# Mutating a minibinder against EXL6

The target is EXORDIUM-like 6 (EXL6), a protein from Arabidopsis thaliana. Its binding site combines an exposed strand with neighbouring loops that carry aromatic, aliphatic and arginine side chains.

Target sequence: REPPSQIPNGTLDLSLLWYGQFTPTQKERVHDFIESLNFDAKEGLDPKVSAWWKVVESYQERFEVKDIYRQKKSNRTVAPRIKVKVVRSYVDEKMKYGKELTMGNGEKLVETAIGNMSKVVPVVLLSAQVRAHGVGFCDGTCQHNALAKIKGQKEPRRYIMVSNPEVECPGECAWPFHTADKGPRGMTYQPASGEVGADALVIQLATGLADLATNPDLTKSLFKSETTPYNDDVKKNHESSSMYIVDPATKCTRVFGSGAFPGFTGRIRVDPITGGAFNSHGINHLKFLIPSIWDPKTKSCWTPM

Starting 98-residue minibinder: DKITVTVRVTDEGRTKTFKFTVDSPEEMRRIMERIREIIEEMNPREVEITIHTSDPELAFKFALEMVEMFRRMGFTRIYITYRITNGKLTVEVEGERD

In silico complex, binder last:
């Protein structure tokens, strides 16, 4: 039997596993962000988080769509919508495997997040003080989009693991809400939620979701590009000469607005009430700062502004 | 080390431009006060402040202080934009209000 599609019929069902302790704001922010991906009501404020998600959805036009990986060419002229839902939220405050996760223990958390659900994407969120080894956190990566072999299943399962952006390597993973590891010193913005750990977590989760949804061929280059402009990776991957080469959100790391360059976010807005930096709106007029994503139509990082 | 600050104020499609050139960062406080005075006197709906400098940390500090000024003055849409042109940093702070 073929394994179940993880994006069946245009839906993306997430099973969240919160490993360690998180603030109420962190949990609310993640849930609000996910709901905002689906929010396209006319009365909503622009630019919308869902407009960013539509760029992610547009990758369906460039893939042959068949089940979850769409290896065959599609005749579609308009990309199907991808509705994102949280179908389970599991909390492990006691940290069953401790604060230092091996790859194997990380895969056991993925298995726990899956449970007996055949059509979910597990998302493991790591709290402060948790370190996950072997995935490259703090060495160019702040989220891990991968495949895990699950006990009792023949086909591996896709998952996302998100590092704690505030404590482990905040200059890399909480930027621009923390001083950057490189570039001008002293430059930081205020998080729109009031918590660095909440808004930075949204940035990293957004990257992971976008890379999962846009890169159906996980066996190629998921963990390769951590630095260079998207075009450099195209030259290294002979198969990408067709359409896609890499993880489109990861290629636009640290780009938040037009005109971005190393050390500078590009164009962003500032909320006059809170002082928080943002580039998009979600449900309930909430403001989010979300990362860019590679747009294959323009061959550049798409930005809300 | 020449620092150029351009202030564009716009109301009902009409734009007036003010330029300031200073030789040192120590004079930036004076420029900020002059900008405040211009905005108070002209009461514009749109303001664009452009900073040209080779010192990115000074440019960011100046930009964030202009953001705070715009917040206090009731601007409801506040943007920060960055550009590199011919190897020089330009930072723009824009404020709009109804």
């Amino acid at each position: 039997r073929e394994p179940p599609s993880q994006i069946p019929n245009g839906t993306l069902d997430l099973s969240l596993l919160w490993y360690g302790q998180f603030t109420p704001t962190q949990k609310e922010r993640v849930h609000d962000f996910i709901e905002s991906l689906n929010f396209d009501a006319k009365e909503g404020l622009d630019p919308k988080v869902s407009a960013w998600w539509k760029v992610v959805e547009s990758y369906q036009e460039r893939f042959e769509v068949k089940d979850i990986y769409r290896q065959k060419k599609s005749n579609r002229t308009v990309a199907p919508r991808i509705k994102v839902k949280v179908v389970r939220s599991y909390v492990d405050e006691k940290m069953k495997y401790g604060k230092e996760l091996t790859m194997g223990n990380g895969e056991k958390l993925v298995e726990t997040a899956i449970g007996n659900m055949s059509k979910v994407v597990p998302v493991v969120l790591l709290s402060a003080q948790v370190r996950a080894h072997g995935v490259g956190f703090c060495d160019g990566t702040c989220q891990h989009n991968a495949l895990a072999k699950i006990k009792g299943q023949k086909e591996p399962r896709r998952y996302i693991m998100v590092s704690n952006p505030e404590v482990e390597c905040p200059g890399e993973c909480a930027w621009p809400f923390h001083t950057a590891d490189k570039g001008p010193r002293g430059m930081t913005y205020q998080p729109a939620s009031g918590e660095v750990g909440a808004d930075a977590l949204v940035i990293q989760l957004a990257t992971g979701l976008a890379d999962l949804a846009t890169n159906p061929d996980l066996t190629k280059s998921l963990f390769k590009s951590e630095t260079t402009p998207y075009n450099d990776d195209v030259k290294k991957n002979h198969e990408s000469s067709s359409m896609y080469i890499v993880d489109p959100a990861t290629k636009c790391t640290r780009v938040f607005g037009s005109g971005a360059f190393p050390g500078f976010t590009g164009r962003i807005r500032v909320d006059p009430i809170t002082g928080g930096a943002f580039n998009s709106h979600g449900i309930n007029h909430l403001k989010f700062l979300i990362p860019s994503i590679w747009d294959p139509k323009t061959k550049s990082c798409w930005t809300p502004m | 080390d020449k620092i150029t600050v351009t202030v564009r104020v716009t109301d009902e499609g009409r734009t007036k431009t003010f330029k300031f050139t200073v030789d040192s960062p120590e004079e930036m406080r004076r420029i900020m006060e002059r900008i405040r005075e211009i905005i108070e006197e002209m009461n514009p709906r749109e303001v664009e402040i452009t900073i040209h400098t080779s010192d990115p940390e000074l440019a960011f500090k100046f930009a964030l202080e202009m953001v705070e000024m715009f917040r206090r003055m009731g601007f409801t849409r506040i943007y920060i934009t960055y550009r590199i042109t011919n190897g020089k940093l330009t930072v723009e702070v824009e404020g709009e209000r109804d």

All structures and effects on binding described here are computed predictions, not laboratory measurements. Each mutant is made from the best binder so far, called the template, and compared with it.

## Thr81 to His

Thr81, in the binder's fourth strand, lies against target Arg267 and hydrogen-bonds to it. What does histidine do here?

Result: The mutant matches the template in silico and is not kept. His81 still touches Arg267 but hydrogen-bonds to the backbone of target Ser258, so one bond may substitute for the other.

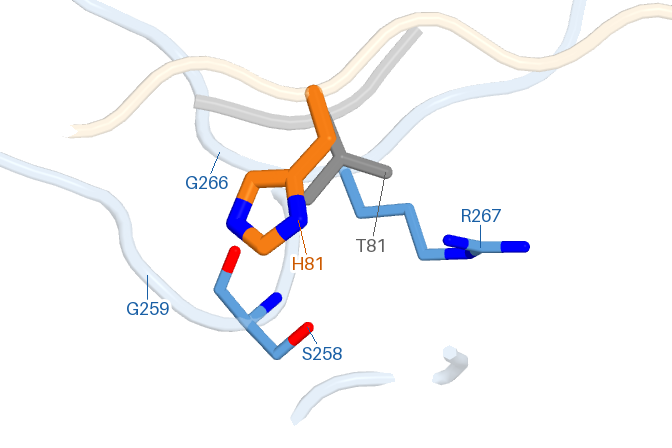
Thr81 to His, with the old side chain gray, the new one orange, and target residues including Ser258 and Arg267 blue. Here and below, any dashes link polar atoms that lie close in one sampled model; the text counts only contacts that most of the models share.

## Val67 to Ala, Arg77 to Trp and Thr81 to His

Val67, in the binder's second helix, rests on target Val270. In the fourth strand, Arg77 grazes target Arg269 and Thr81 bonds to target Arg267. What happens when all three change?

Result: This mutant underperforms badly in silico and is discarded. It cannot be placed reliably on the target, so contacts offer no explanation. His81 was tolerated alone, which points to the other mutations or the combination.

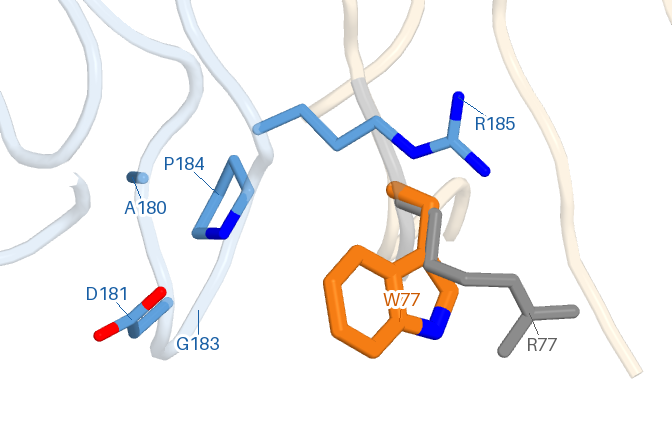
Arg77 to Trp, with the old binder overlaid on the new pose, near target Asp181, Pro184 and Arg185.

## Arg71 to Asn and Ile84 to Tyr

From the second helix, Arg71 hydrogen-bonds to the target backbone at Pro272 and Ile273. Ile84, in the fourth strand, meets target Phe261. How does replacing both turn out?

Result: The pair underperforms by a wide margin in silico, with no dependable bound arrangement, and the template stays. Asparagine may be too short to reach the loop, or tyrosine may crowd Phe261, but neither is tested alone.

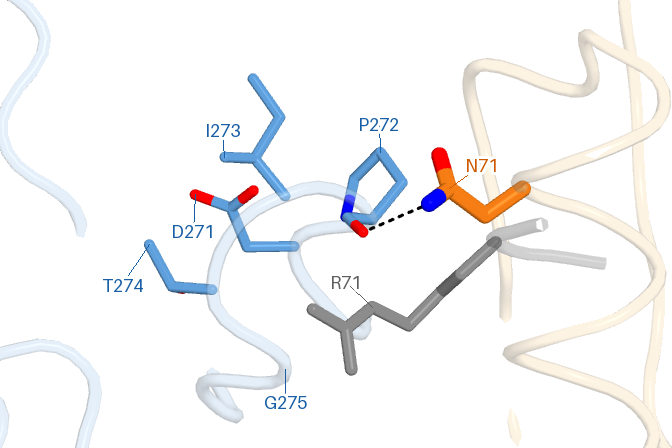
Arg71 to Asn beside target residues Asp271 through Gly275.

## Arg83 to Thr and Thr85 to Glu

In the fourth strand, Arg83 only brushes target Phe261, and Thr85 has no consistent target partner. What follows from mutating them together?

Result: The mutant outperforms the template in silico and replaces it. Thr83 still just brushes Phe261 and Glu85 finds no lasting partner, so these contacts do not explain the gain, and neither mutation can be credited alone.

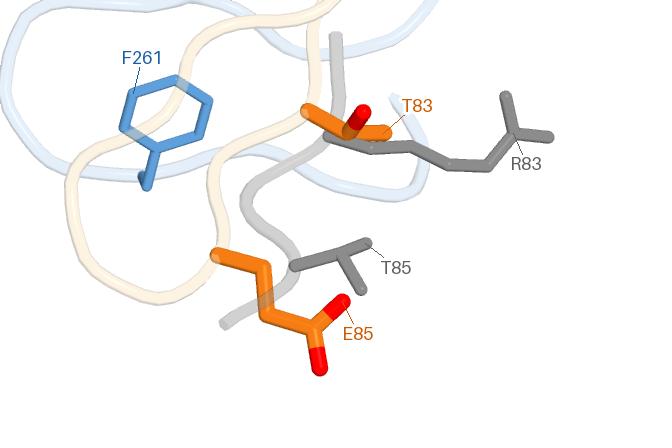
Arg83 to Thr and Thr85 to Glu, shown with target Phe261.

## Phe60 to Trp

Phe60, in the second helix, lies along the target loop from Gly186 to Tyr189. How does a larger ring fare?

Result: It performs about the same in silico, so Phe60 stays. Trp60 covers the same residues and hydrogen-bonds to the Gly186 backbone, while binder Glu57 gains a salt bridge to target Arg185. Phenylalanine may already supply most of the useful packing.

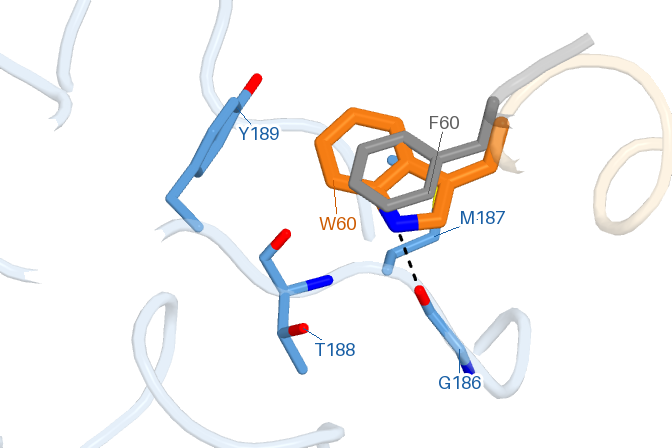
Phe60 to Trp with target Gly186, Met187, Thr188 and Tyr189.

## Phe60 to Ser

What if the same ring, spanning target Gly186 to Tyr189, gives way to a small polar side chain?

Result: Serine underperforms in silico and is dropped. Ser60 reaches only target Met187, and binder Arg71 no longer rests against target Pro272. Reduced coverage of the Met187 loop is the likely cost.

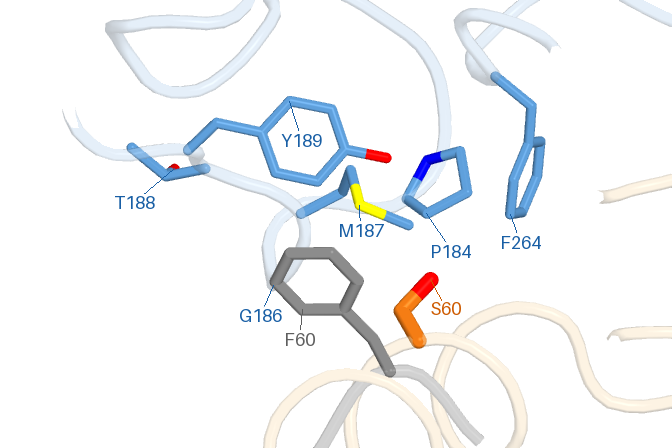
Phe60 to Ser with target Pro184, Met187, Tyr189 and Phe264.

## Val67 to Ala

Binder Val67 leans on target Val270 from the second helix. What does alanine do on its own?

Result: It outperforms the template in silico and is carried forward. Ala67 hardly reaches Val270, so added contact is not the explanation. Alanine suits helices better than valine does, which may help. The earlier triple mutant's decline evidently does not come from Ala67 alone.

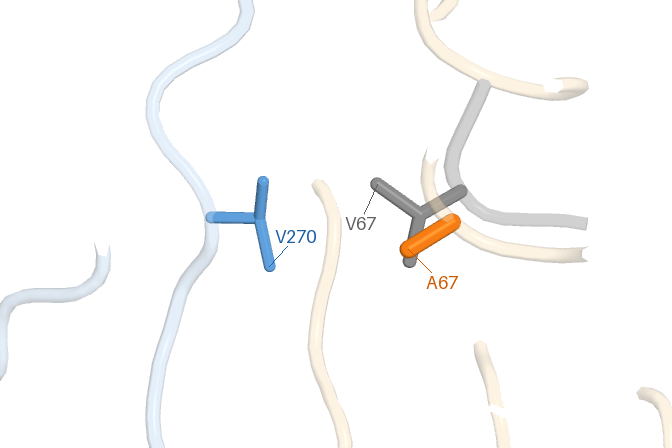
Val67 to Ala beside target Val270.

## Leu64 to Tyr

Leu64, also in the second helix, sits against target Tyr189. What is the effect of a longer, aromatic side chain?

Result: The mutant underperforms in silico, and leucine is retained. Tyr64 touches and hydrogen-bonds to target Gln190 instead of meeting Tyr189, and binder Thr81 loses its packing against target Arg267. The new bond probably fails to repay the lost packing.

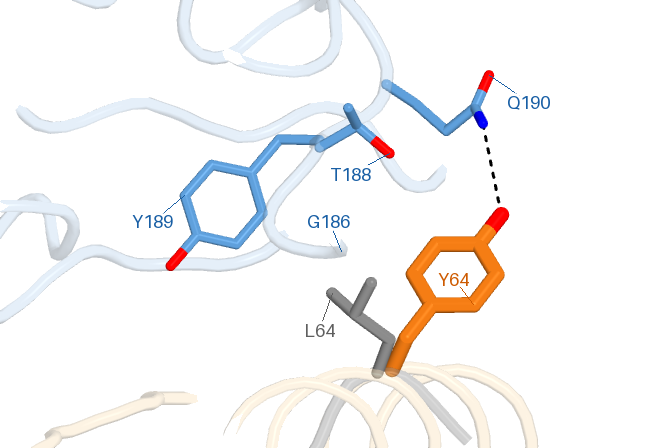
Leu64 to Tyr near target Tyr189 and Gln190.

## Ile80 to Leu and Thr81 to His

In the fourth strand, Ile80 pairs backbone to backbone with target Ile268 and nestles against it and target Val270. Its neighbour Thr81 bonds to target Arg267. How does this double mutant compare?

Result: The two designs are about level in silico, and the template stands. Leu80 preserves the pairing and both hydrophobic contacts, while His81 touches Arg267 without the hydrogen bond. A similarly sized aliphatic residue seems sufficient at position 80.

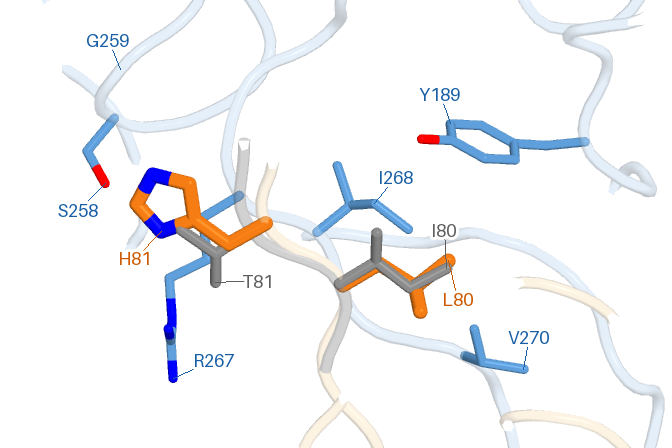
Ile80 to Leu and Thr81 to His with target Arg267, Ile268 and Val270.

## Phe60 to Met and Tyr79 to Glu

In this template, Phe60 contacts target Pro184, Gly186, Met187 and Phe264. Tyr79, in the fourth strand, lies against target Arg267, Arg269 and Met305. What comes of replacing both rings?

Result: Little changes in silico, and neither mutation is kept. Met60 touches only Met187. Glu79 forms salt bridges with both arginines, but binder Thr81 and Glu94 lose their links to Arg267. The new charge pairs may roughly offset the losses.

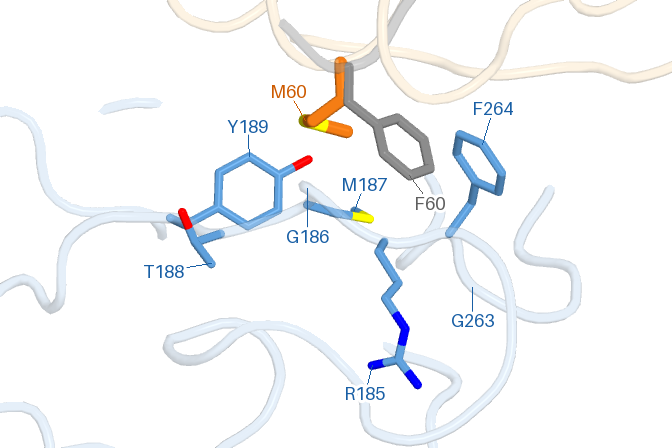
Phe60 to Met with target Met187, Tyr189 and Phe264.

## Phe60 to Met and Thr81 to His

Phe60 bridges the target's Met187 loop and Phe264, while Thr81 bonds to target Arg267. How do methionine and histidine behave together?

Result: Together they underperform in silico and are set aside. Met60 loses target Gly186, His81 lacks the hydrogen bond, and binder Glu57, Tyr79 and Tyr82 also shed contacts. Each mutation has appeared in a neutral mutant, so small losses may be adding up, here without Glu79 to compensate.

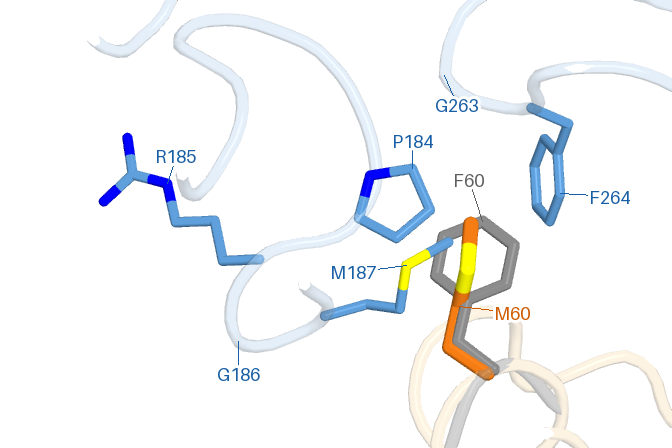
Phe60 to Met with target Pro184, Gly186, Met187 and Phe264.

## Tyr82 to Ile

Tyr82, in the fourth strand, touches target Met187, Phe261 and Phe264 and hydrogen-bonds to target Tyr189. What does a smaller, branched side chain do?

Result: Isoleucine outperforms tyrosine in silico and joins the template. Ile82 keeps only the phenylalanine contacts, but binder Lys61 and Leu64 now reach Met187, and binder Thr83 meets target Gly259. A compact residue that suits strands may let its neighbours settle closer.

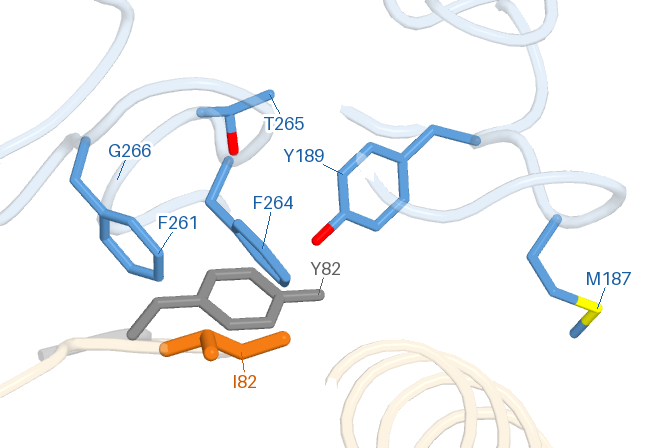
Tyr82 to Ile among target Met187, Tyr189, Phe261 and Phe264.

## Arg77 to Trp and Ile80 to Tyr

Binder Arg77 skims target Arg269, while Ile80 sits against target Ile268 and Val270. What happens with aromatic residues at both strand positions?

Result: The mutant underperforms severely in silico and is rejected, its placement on the target uncertain. Tyrosine may be too bulky where isoleucine and leucine fit. However, Trp77 also appears in the poorly performing triple mutant, so either mutation could be responsible.

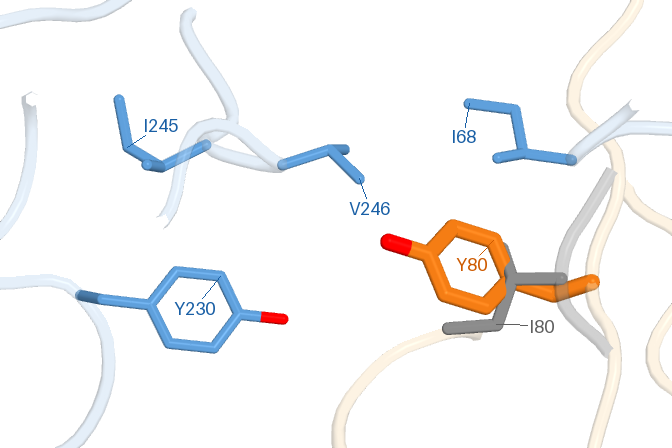
Ile80 to Tyr, with the old binder overlaid on the new pose, near target Ile68, Tyr230, Ile245 and Val246.

## Tyr79 to Leu

Binder Tyr79 stretches across target Arg267, Arg269 and Met305. How does leucine compare?

Result: It roughly ties with the template in silico, and tyrosine stays. Leu79 touches only Arg267, while contacts shift around binder Pro56, Glu57 and Phe60. As with glutamate, the ring appears dispensable here.

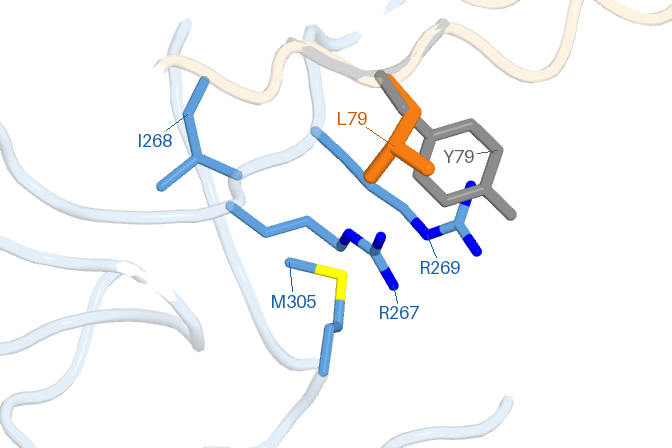
Tyr79 to Leu with target Arg267, Arg269 and Met305.

## The overall best design

The best design carries Val67 to Ala, Tyr82 to Ile, Arg83 to Thr and Thr85 to Glu. It far outperforms the starting binder in silico, and its interface is predicted with confidence.

Final sequence: DKITVTVRVTDEGRTKTFKFTVDSPEEMRRIMERIREIIEEMNPREVEITIHTSDPELAFKFALEMAEMFRRMGFTRIYITITIENGKLTVEVEGERD

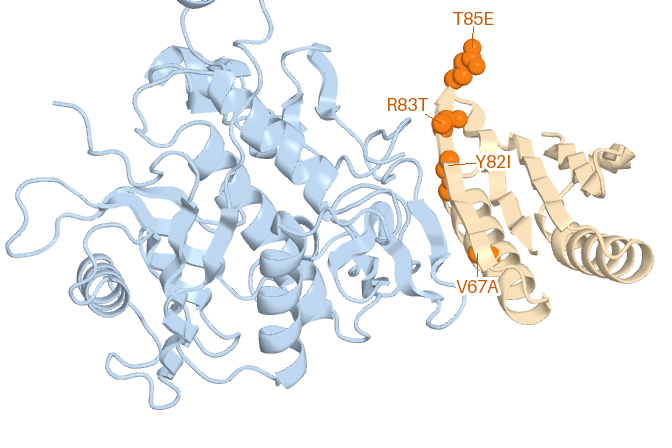
The whole final complex, with the target pale blue, the binder pale orange and the mutated side chains as orange spheres.

## What EXL6 wants from a binder

The predictions favor a binder strand whose backbone pairs with target Val270 and Ile268 through positions 78 and 80, with isoleucine or leucine at 80. Isoleucines at 82 and 84 meet the target patch formed by Phe261 and Phe264. Binder Thr81 and Glu94 give target Arg267 polar partners, although position 81, like 79, tolerates some change. Thr83 and Glu85 are favored as a pair, for unclear reasons.

On the binder's helix, the predictions favor an aromatic ring at 60 and leucine at 64 against the target's Met187 loop, along with a small alanine at 67. Binder Arg71 reaches the backbone around target Pro272.

The changes to avoid are serine at 60, tyrosine at 64, and Met60 combined with His81. The largest predicted losses come from mutants containing Trp77, one of them with Tyr80, and from Asn71 paired with Tyr84, though none of these four mutations is tested alone. An added hydrogen bond does not by itself bring better predicted binding, and well-fitted hydrophobic packing appears to be the better guide.